Side chains at the interface of a minibinder and a bacterial DUF3791 protein

The starting design was a helical minibinder of 79 residues that laid its fourth helix across a largely helical surface of the target, a bacterial DUF3791 domain-containing protein. All structures and binding outcomes described here came from prediction, and none was measured.

Target sequence: MKYNVRDILEYIIALVNEFAKKFNLTDVQAYRYIRIHKGVTFIEENYGIIHTLDFDEAVNSVAMFCRRVGGAL

Starting design: PNEVTQMKAELGDDTFREAIKIAAKIAEEGIKKGFNDDEIEVFAMKKLKKKLKKYNLSDIQLKFILLQGLVDIYFLKNQ

Backbone model:
């Protein structure tokens, strides 16, 4: 694995904060939604690409993935 | 197939959730000892490997369990 746990952790925290802002959720609500719909796995698996996007694009990608897994936003 | 998705399927929901709680508890021990982030990873991976030995998890699978535990601590405070 090219990336360590700390780098991915810091990124997920920032991404969840931005997700919460976009969808008018608390950080806890956003995190629970992303966690339940396999979004943490999606971010980890695709970290090499996702972390190079600006946050608006990254949030949109996570939201699209989570909606396909069956989550309503 | 993805190693994390395979791990979740093989462990089942209850075991996977318990493994994450174990990881969070170990990470909190490292934080209380004053370890920096790199030291916490080394400390927690060593203990997780012992605690979860019977499941024969790869380092990638154990790292994901630790990652999930650390994110849970940050957002949920392991309630």
């Amino acid at each position: 694995m090219k990336y360590n746990v700390r780098d991915i952790l810091e990124y997920i925290i920032a991404l969840v904060n931005e997700f919460a802002k976009k969808f008018n959720l608390t950080d806890v609500q956003a995190y629970r939604y992303i966690r339940i719909h396999k979004g943490v796995t999606f971010i980890e698996e695709n970290y090499g690409i996702i972390h190079t996007l600006d946050f608006d694009e990254a949030v949109n990608s996570v939201a699209m993935f989570c909606r396909r897994v069956g989550g309503a936003l | 197939p993805n190693e994390v998705t395979q791990m979740k399927a093989e462990l089942g929901d209850d075991t996977f959730r318990e493994a994450i709680k174990i990881a969070a508890k170990i990470a909190e021990e490292g934080i209380k000892k004053g370890f920096n982030d790199d030291e916490i990873e080394v400390f927690a991976m060593k203990k997780l490997k012992k605690k979860l030995k019977k499941y024969n998890l790869s380092d990638i699978q154990l790292k994901f369990i630790l990652l999930q535990g650390l994110v849970d601590i940050y957002f949920l405070k392991n309630q």

Along that fourth helix, binder L67, L70, V71, Y74 and F75 covered a hydrophobic patch that included target L9, I12, I13 and Y31. The binder's third helix lay beside target V5 and R6, and its first helix reached target T41. Each variant was made from the best design so far, called the parent sequence, and compared with it.

The V4T variant was predicted to bind about as well as the parent sequence. Valine in the binder's first helix had rested against target T41, whereas threonine, similar in shape but carrying a hydroxyl, lay against target E45. Binder Q68 also picked up a contact with target V40. This polar edge seemed to accept either side chain, and valine was retained.

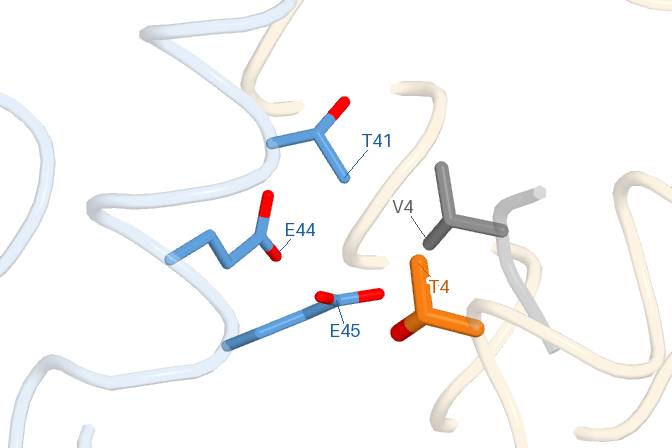
V4T near target T41, E44 and E45, with the old side chain in gray, the new one in orange and target residues in blue. Here and below, any dashes link polar atoms that lie close in one sampled model; the description keeps to bonds found in a majority of the models.

Relative to the parent sequence, F64Y seemed to leave predicted complex formation unaffected. Both rings leaned on target E44 from the fourth helix, and the added hydroxyl found no hydrogen-bonding partner on the target. Binder I60 lost touch with target M1 at no evident cost. The mutation was not carried forward.

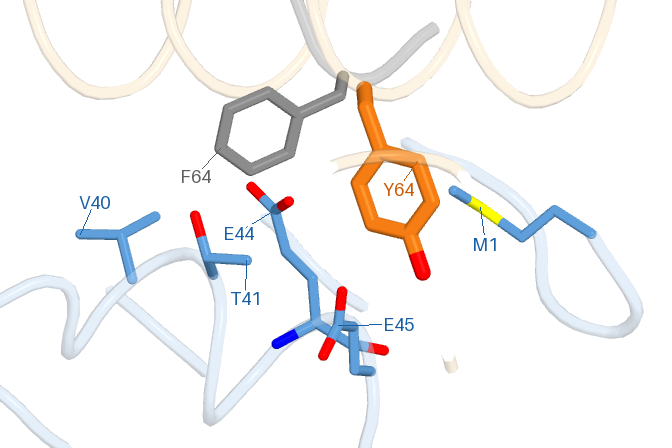
F64Y with target M1, V40, T41, E44 and E45.

With V71K, the binder's computed affinity held steady. Valine in the fourth helix had sat among target L9, I12 and Y31. Lysine gave up target L9, kept the others, reached target V40 and formed a salt bridge with target E44. Its long hydrocarbon stem can lie along a nonpolar surface while the charged tip pairs elsewhere, and the gains and losses may have cancelled. Valine stayed.

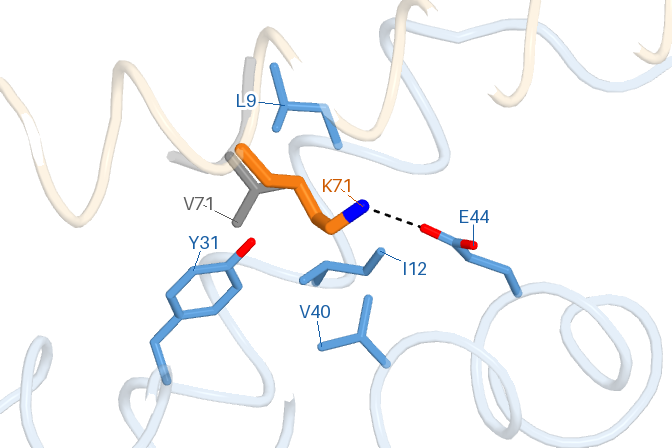
V71K among target L9, I12, Y31, V40 and E44.

Prediction placed F75V below the parent sequence. Phenylalanine, late in the fourth helix, had spanned target I13, V16, D27 and Y31, but with valine the binder could not be placed reliably on the target. A short, branched side chain probably could not bridge the surface that the ring had covered. The mutation was dropped.

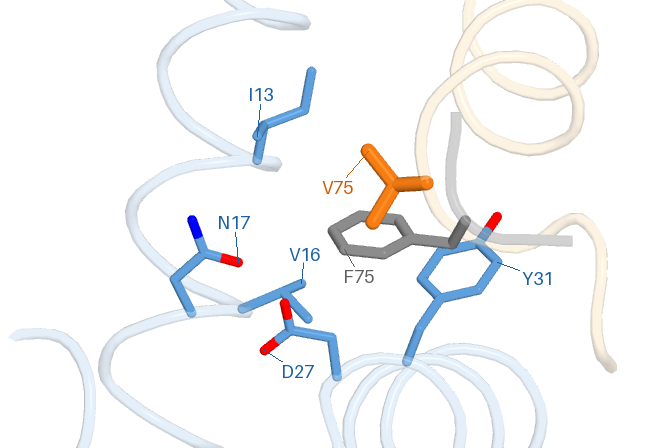
F75V laid onto the parent's pose, with target I13, V16, N17, D27 and Y31.

The mutation E41M weakened predicted affinity. Glutamate in the binder's third helix had lain against target V5, and the methionine variant gave no trustworthy arrangement of the complex. Methionine might seem the more natural neighbor for a valine, so that contact did not explain the loss. Glutamate was kept.

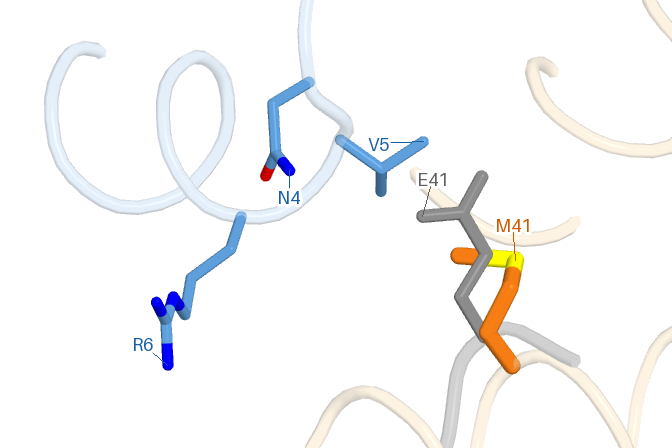
E41M beside target N4, V5 and R6.

V71L rendered the binder far stickier toward the target in the model. Leucine preserved valine's contacts with target L9, I12 and Y31 and extended to target V40, while binder L67 lost contact with target E44. Lysine had also reached target V40, so reach alone was an unlikely explanation. More plausibly, leucine filled the hydrophobic space better while holding on to target L9 and bringing in no charge. This variant became the parent sequence.

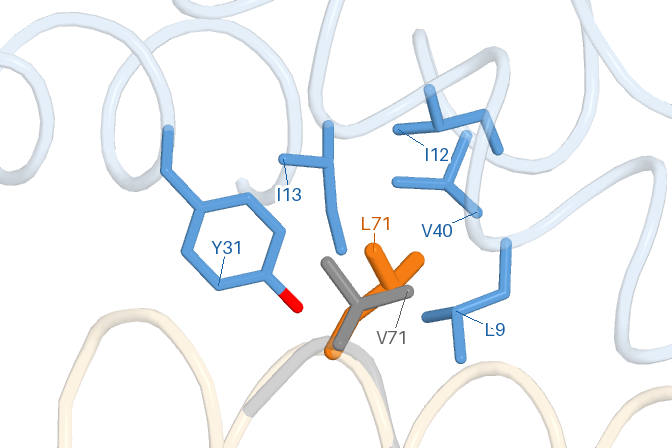
V71L among target L9, I12, I13, Y31 and V40.

The Q79S variant was little different from the parent sequence in predicted binding. Glutamine at the binder's C-terminus had touched target V28, and the shorter serine made no lasting contact. Chain ends are often mobile, which may be why this contact counted for little. Glutamine remained.

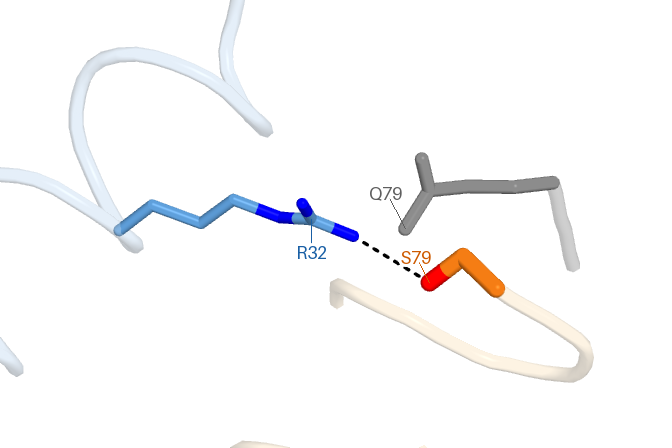
Q79S near target R32, with the parent laid onto the variant's pose.

Compared with the parent sequence, D38E appeared neither to favor nor to disfavor the modelled complex. Aspartate in the third helix had formed a salt bridge with target R6, while glutamate, one methylene longer, settled on no target partner. Water competes strongly for charged groups, so this pair may have contributed little net stability. The mutation was not adopted.

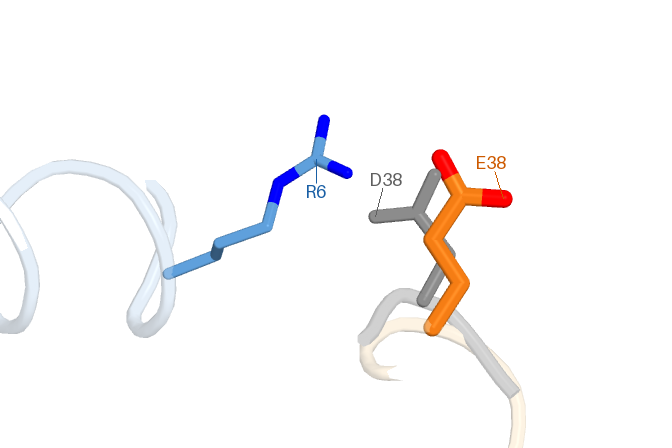
D38E with target R6.

When the binder was modified by D37V, its predicted affinity rose. Aspartate in the third helix had touched target R6 but also sat near the like charge of target E10. Valine kept the contact with target R6 and added target L9. Elsewhere, binder D38 settled against target R6, and binder L67 left target V5. Relief of repulsion and the new nonpolar contact could both have helped, and D37V joined V71L in the parent sequence.

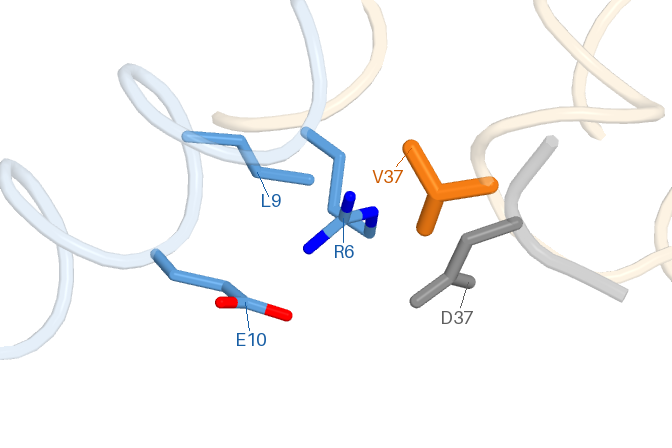
D37V beside target R6, L9 and E10.

N56K came out level with the parent sequence in predicted binding. Neither asparagine nor lysine at this binder loop position engaged the target consistently. Binder K63 gained a hydrogen bond to the backbone of target Y3, and binder V4 slipped off target T41, with no clear net effect. Asparagine was retained.

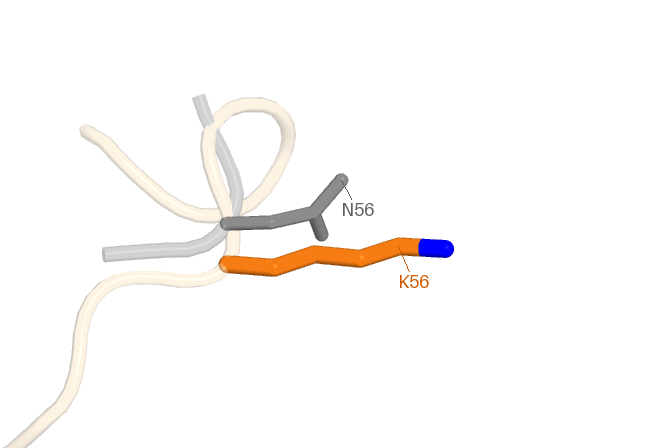
N56K, with no target residue close enough to be drawn.

The mutation Y74N greatly weakened computed affinity. Tyrosine in the fourth helix had covered target I13, whereas asparagine held no stable contact. The binder shifted on the target, and at its far end N2 lost its hydrogen bond and other contact with target E45, while binder V4 parted from target T41. A broad ring over the isoleucine probably helped to seat the whole binder in a way that a small amide could not. Tyrosine stayed.

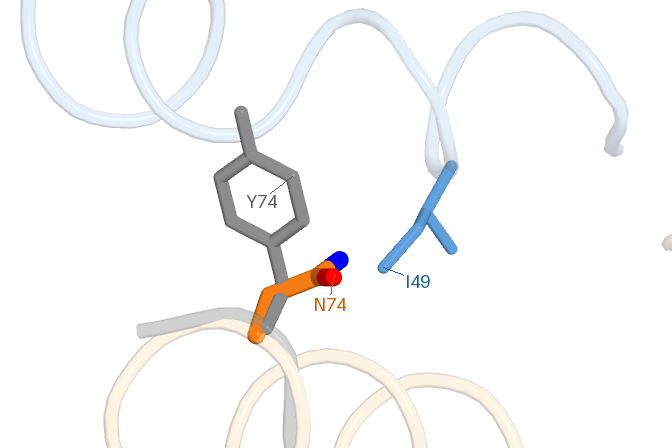
Y74N with target I49, the parent laid onto the variant's pose.

F64S made the binder stickier toward the target, by prediction. The phenylalanine ring had lain against target V40, T41 and E44, and serine replaced that packing with a hydrogen bond to target E44. The first helix also engaged more fully: binder V4 met target E44 and E45, and the backbone of binder T5 hydrogen-bonded to target E45. Binder Q68 lost its hydrogen bond to target Y31. Since tyrosine had made no difference here in an earlier parent, the benefit probably came from a hydroxyl on a small side chain, which may also have left room for the first helix. F64S was carried forward.

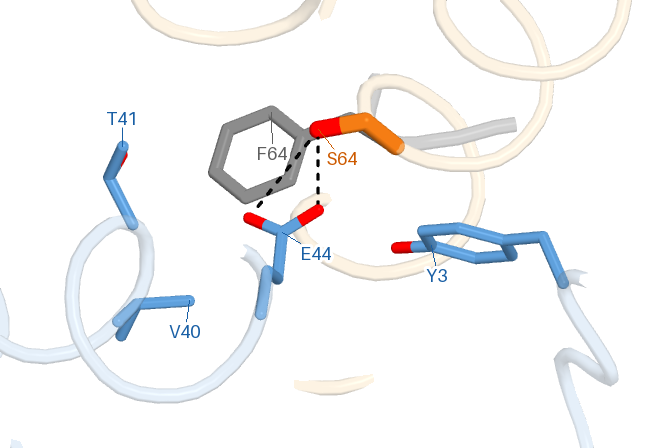
F64S with target Y3, V40, T41 and E44.

Relative to the parent sequence, L70T strongly disfavored predicted complex formation. Threonine in the fourth helix still touched target L9, as leucine had, but the surrounding interface loosened. Binder V37 left target L9, binder V4 left target E44, and binder K63 lost its hydrogen bond to the backbone of target Y3. New packing between binder D72 and target R35 did not compensate. The shorter, more polar side chain probably covered target L9 poorly, even while in contact with it. Leucine was kept.

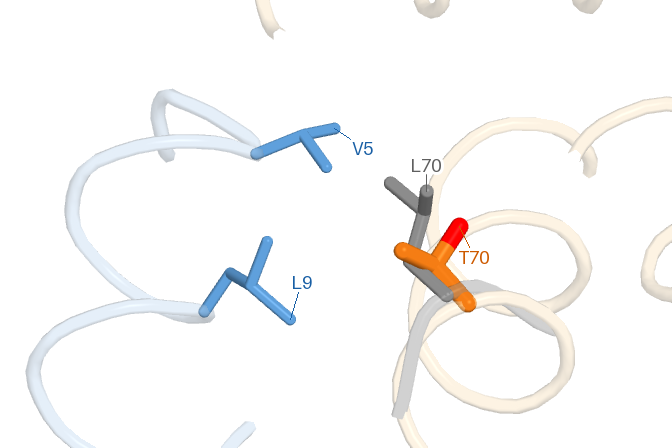
L70T beside target V5 and L9.

After the mutation N2R, expected affinity held steady. In the binder's N-terminal loop, asparagine and arginine each only grazed target E45. The opposite charges formed no salt bridge, perhaps because so peripheral a position did not hold the arginine in place. The parent sequence was unchanged.

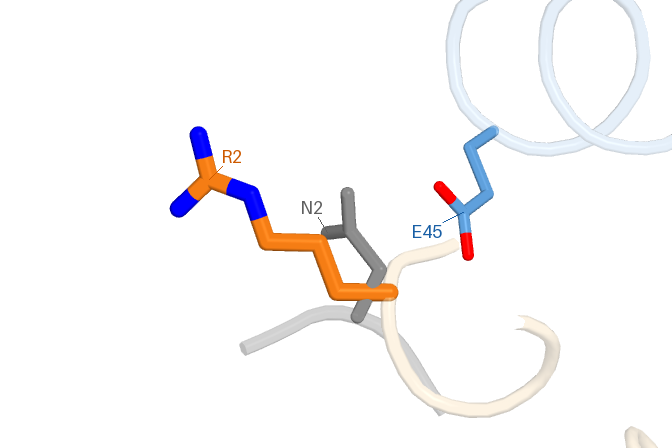
N2R near target E45.

The calculation put D72Q on a par with the parent sequence. Aspartate in the fourth helix had made a hydrogen bond to target Y31 and a salt bridge with target R35, and neutral glutamine merely brushed both. As at binder position 38, a salt bridge proved dispensable, possibly because it had only just repaid the cost of stripping water from the charges. Aspartate remained.

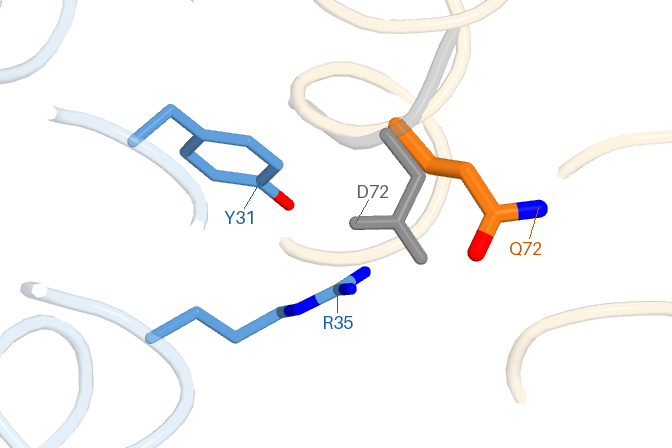
D72Q with target Y31 and R35.

The mutation F75N sharply reduced predicted affinity. It removed the ring that had stretched across target I13, V16, D27 and Y31, and no dependable bound structure emerged. Both a small nonpolar residue and a small polar one had now fared worse here, suggesting that this largely hydrophobic site needed the breadth of the ring. Phenylalanine was retained.

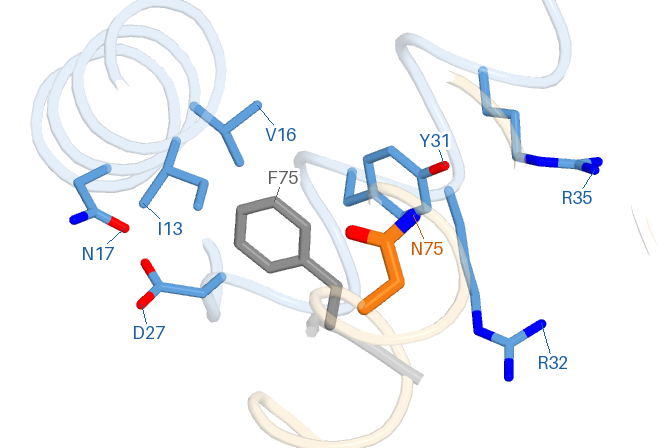
F75N laid onto the parent's pose, with target I13, V16, N17, D27, Y31, R32 and R35.

V4M left the modelled binder about as sticky toward the target as before. Valine in this parent had contacted target T41, E44 and E45. Methionine let go of target T41, stayed against both glutamates and hydrogen-bonded through its backbone to target E45. Together with the threonine variant, this pointed to a tolerant position. The mutation was not taken up.

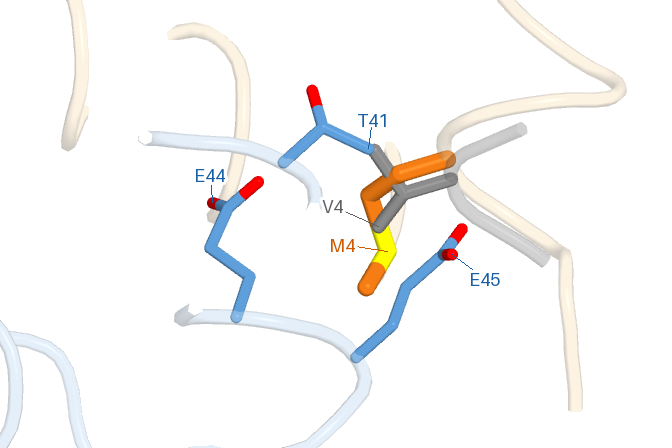
V4M beside target T41, E44 and E45.

The T5S variant was predicted to bind much like the parent sequence. Threonine and serine in the first helix each hydrogen-bonded to target E45 through both backbone and side chain. The mutation kept the hydroxyl and removed only a methyl group, which apparently mattered little. Threonine stayed.

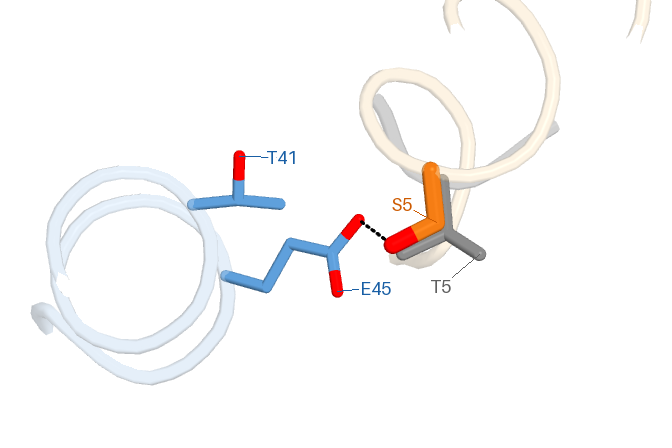
T5S with target T41 and E45.

The best design of the series therefore carried D37V, F64S and V71L. It ranked far above the starting design in predicted binding, and its interface was modelled with confidence.

Final design: PNEVTQMKAELGDDTFREAIKIAAKIAEEGIKKGFNVDEIEVFAMKKLKKKLKKYNLSDIQLKSILLQGLLDIYFLKNQ

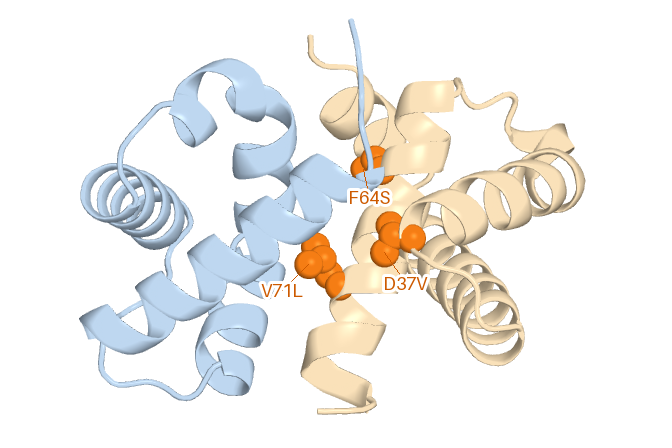
The whole final complex, with the target in pale blue, the binder in pale orange and the side chains that differ from the start as orange spheres.

For this target, the predictions favored a helix that covered the hydrophobic patch with substantial side chains: leucine at binder position 70 against target L9, leucine at 71 among target L9, I12 and Y31, tyrosine at 74 over target I13, and phenylalanine at 75 reaching from target I13 and V16 to Y31. Beside that core, they favored nonpolar valine at binder position 37, near target L9 and E10, and a small hydrogen-bond donor, serine, at binder position 64, facing target E44.

Binder positions 2, 4, 5, 38, 56, 72 and 79 tolerated the mutations tried, even where a salt bridge was lost. The predictions argued against a negative charge at binder position 37, a bulky ring at 64 and methionine in place of glutamate at 41, and most strongly against small polar side chains at 70, 74 or 75.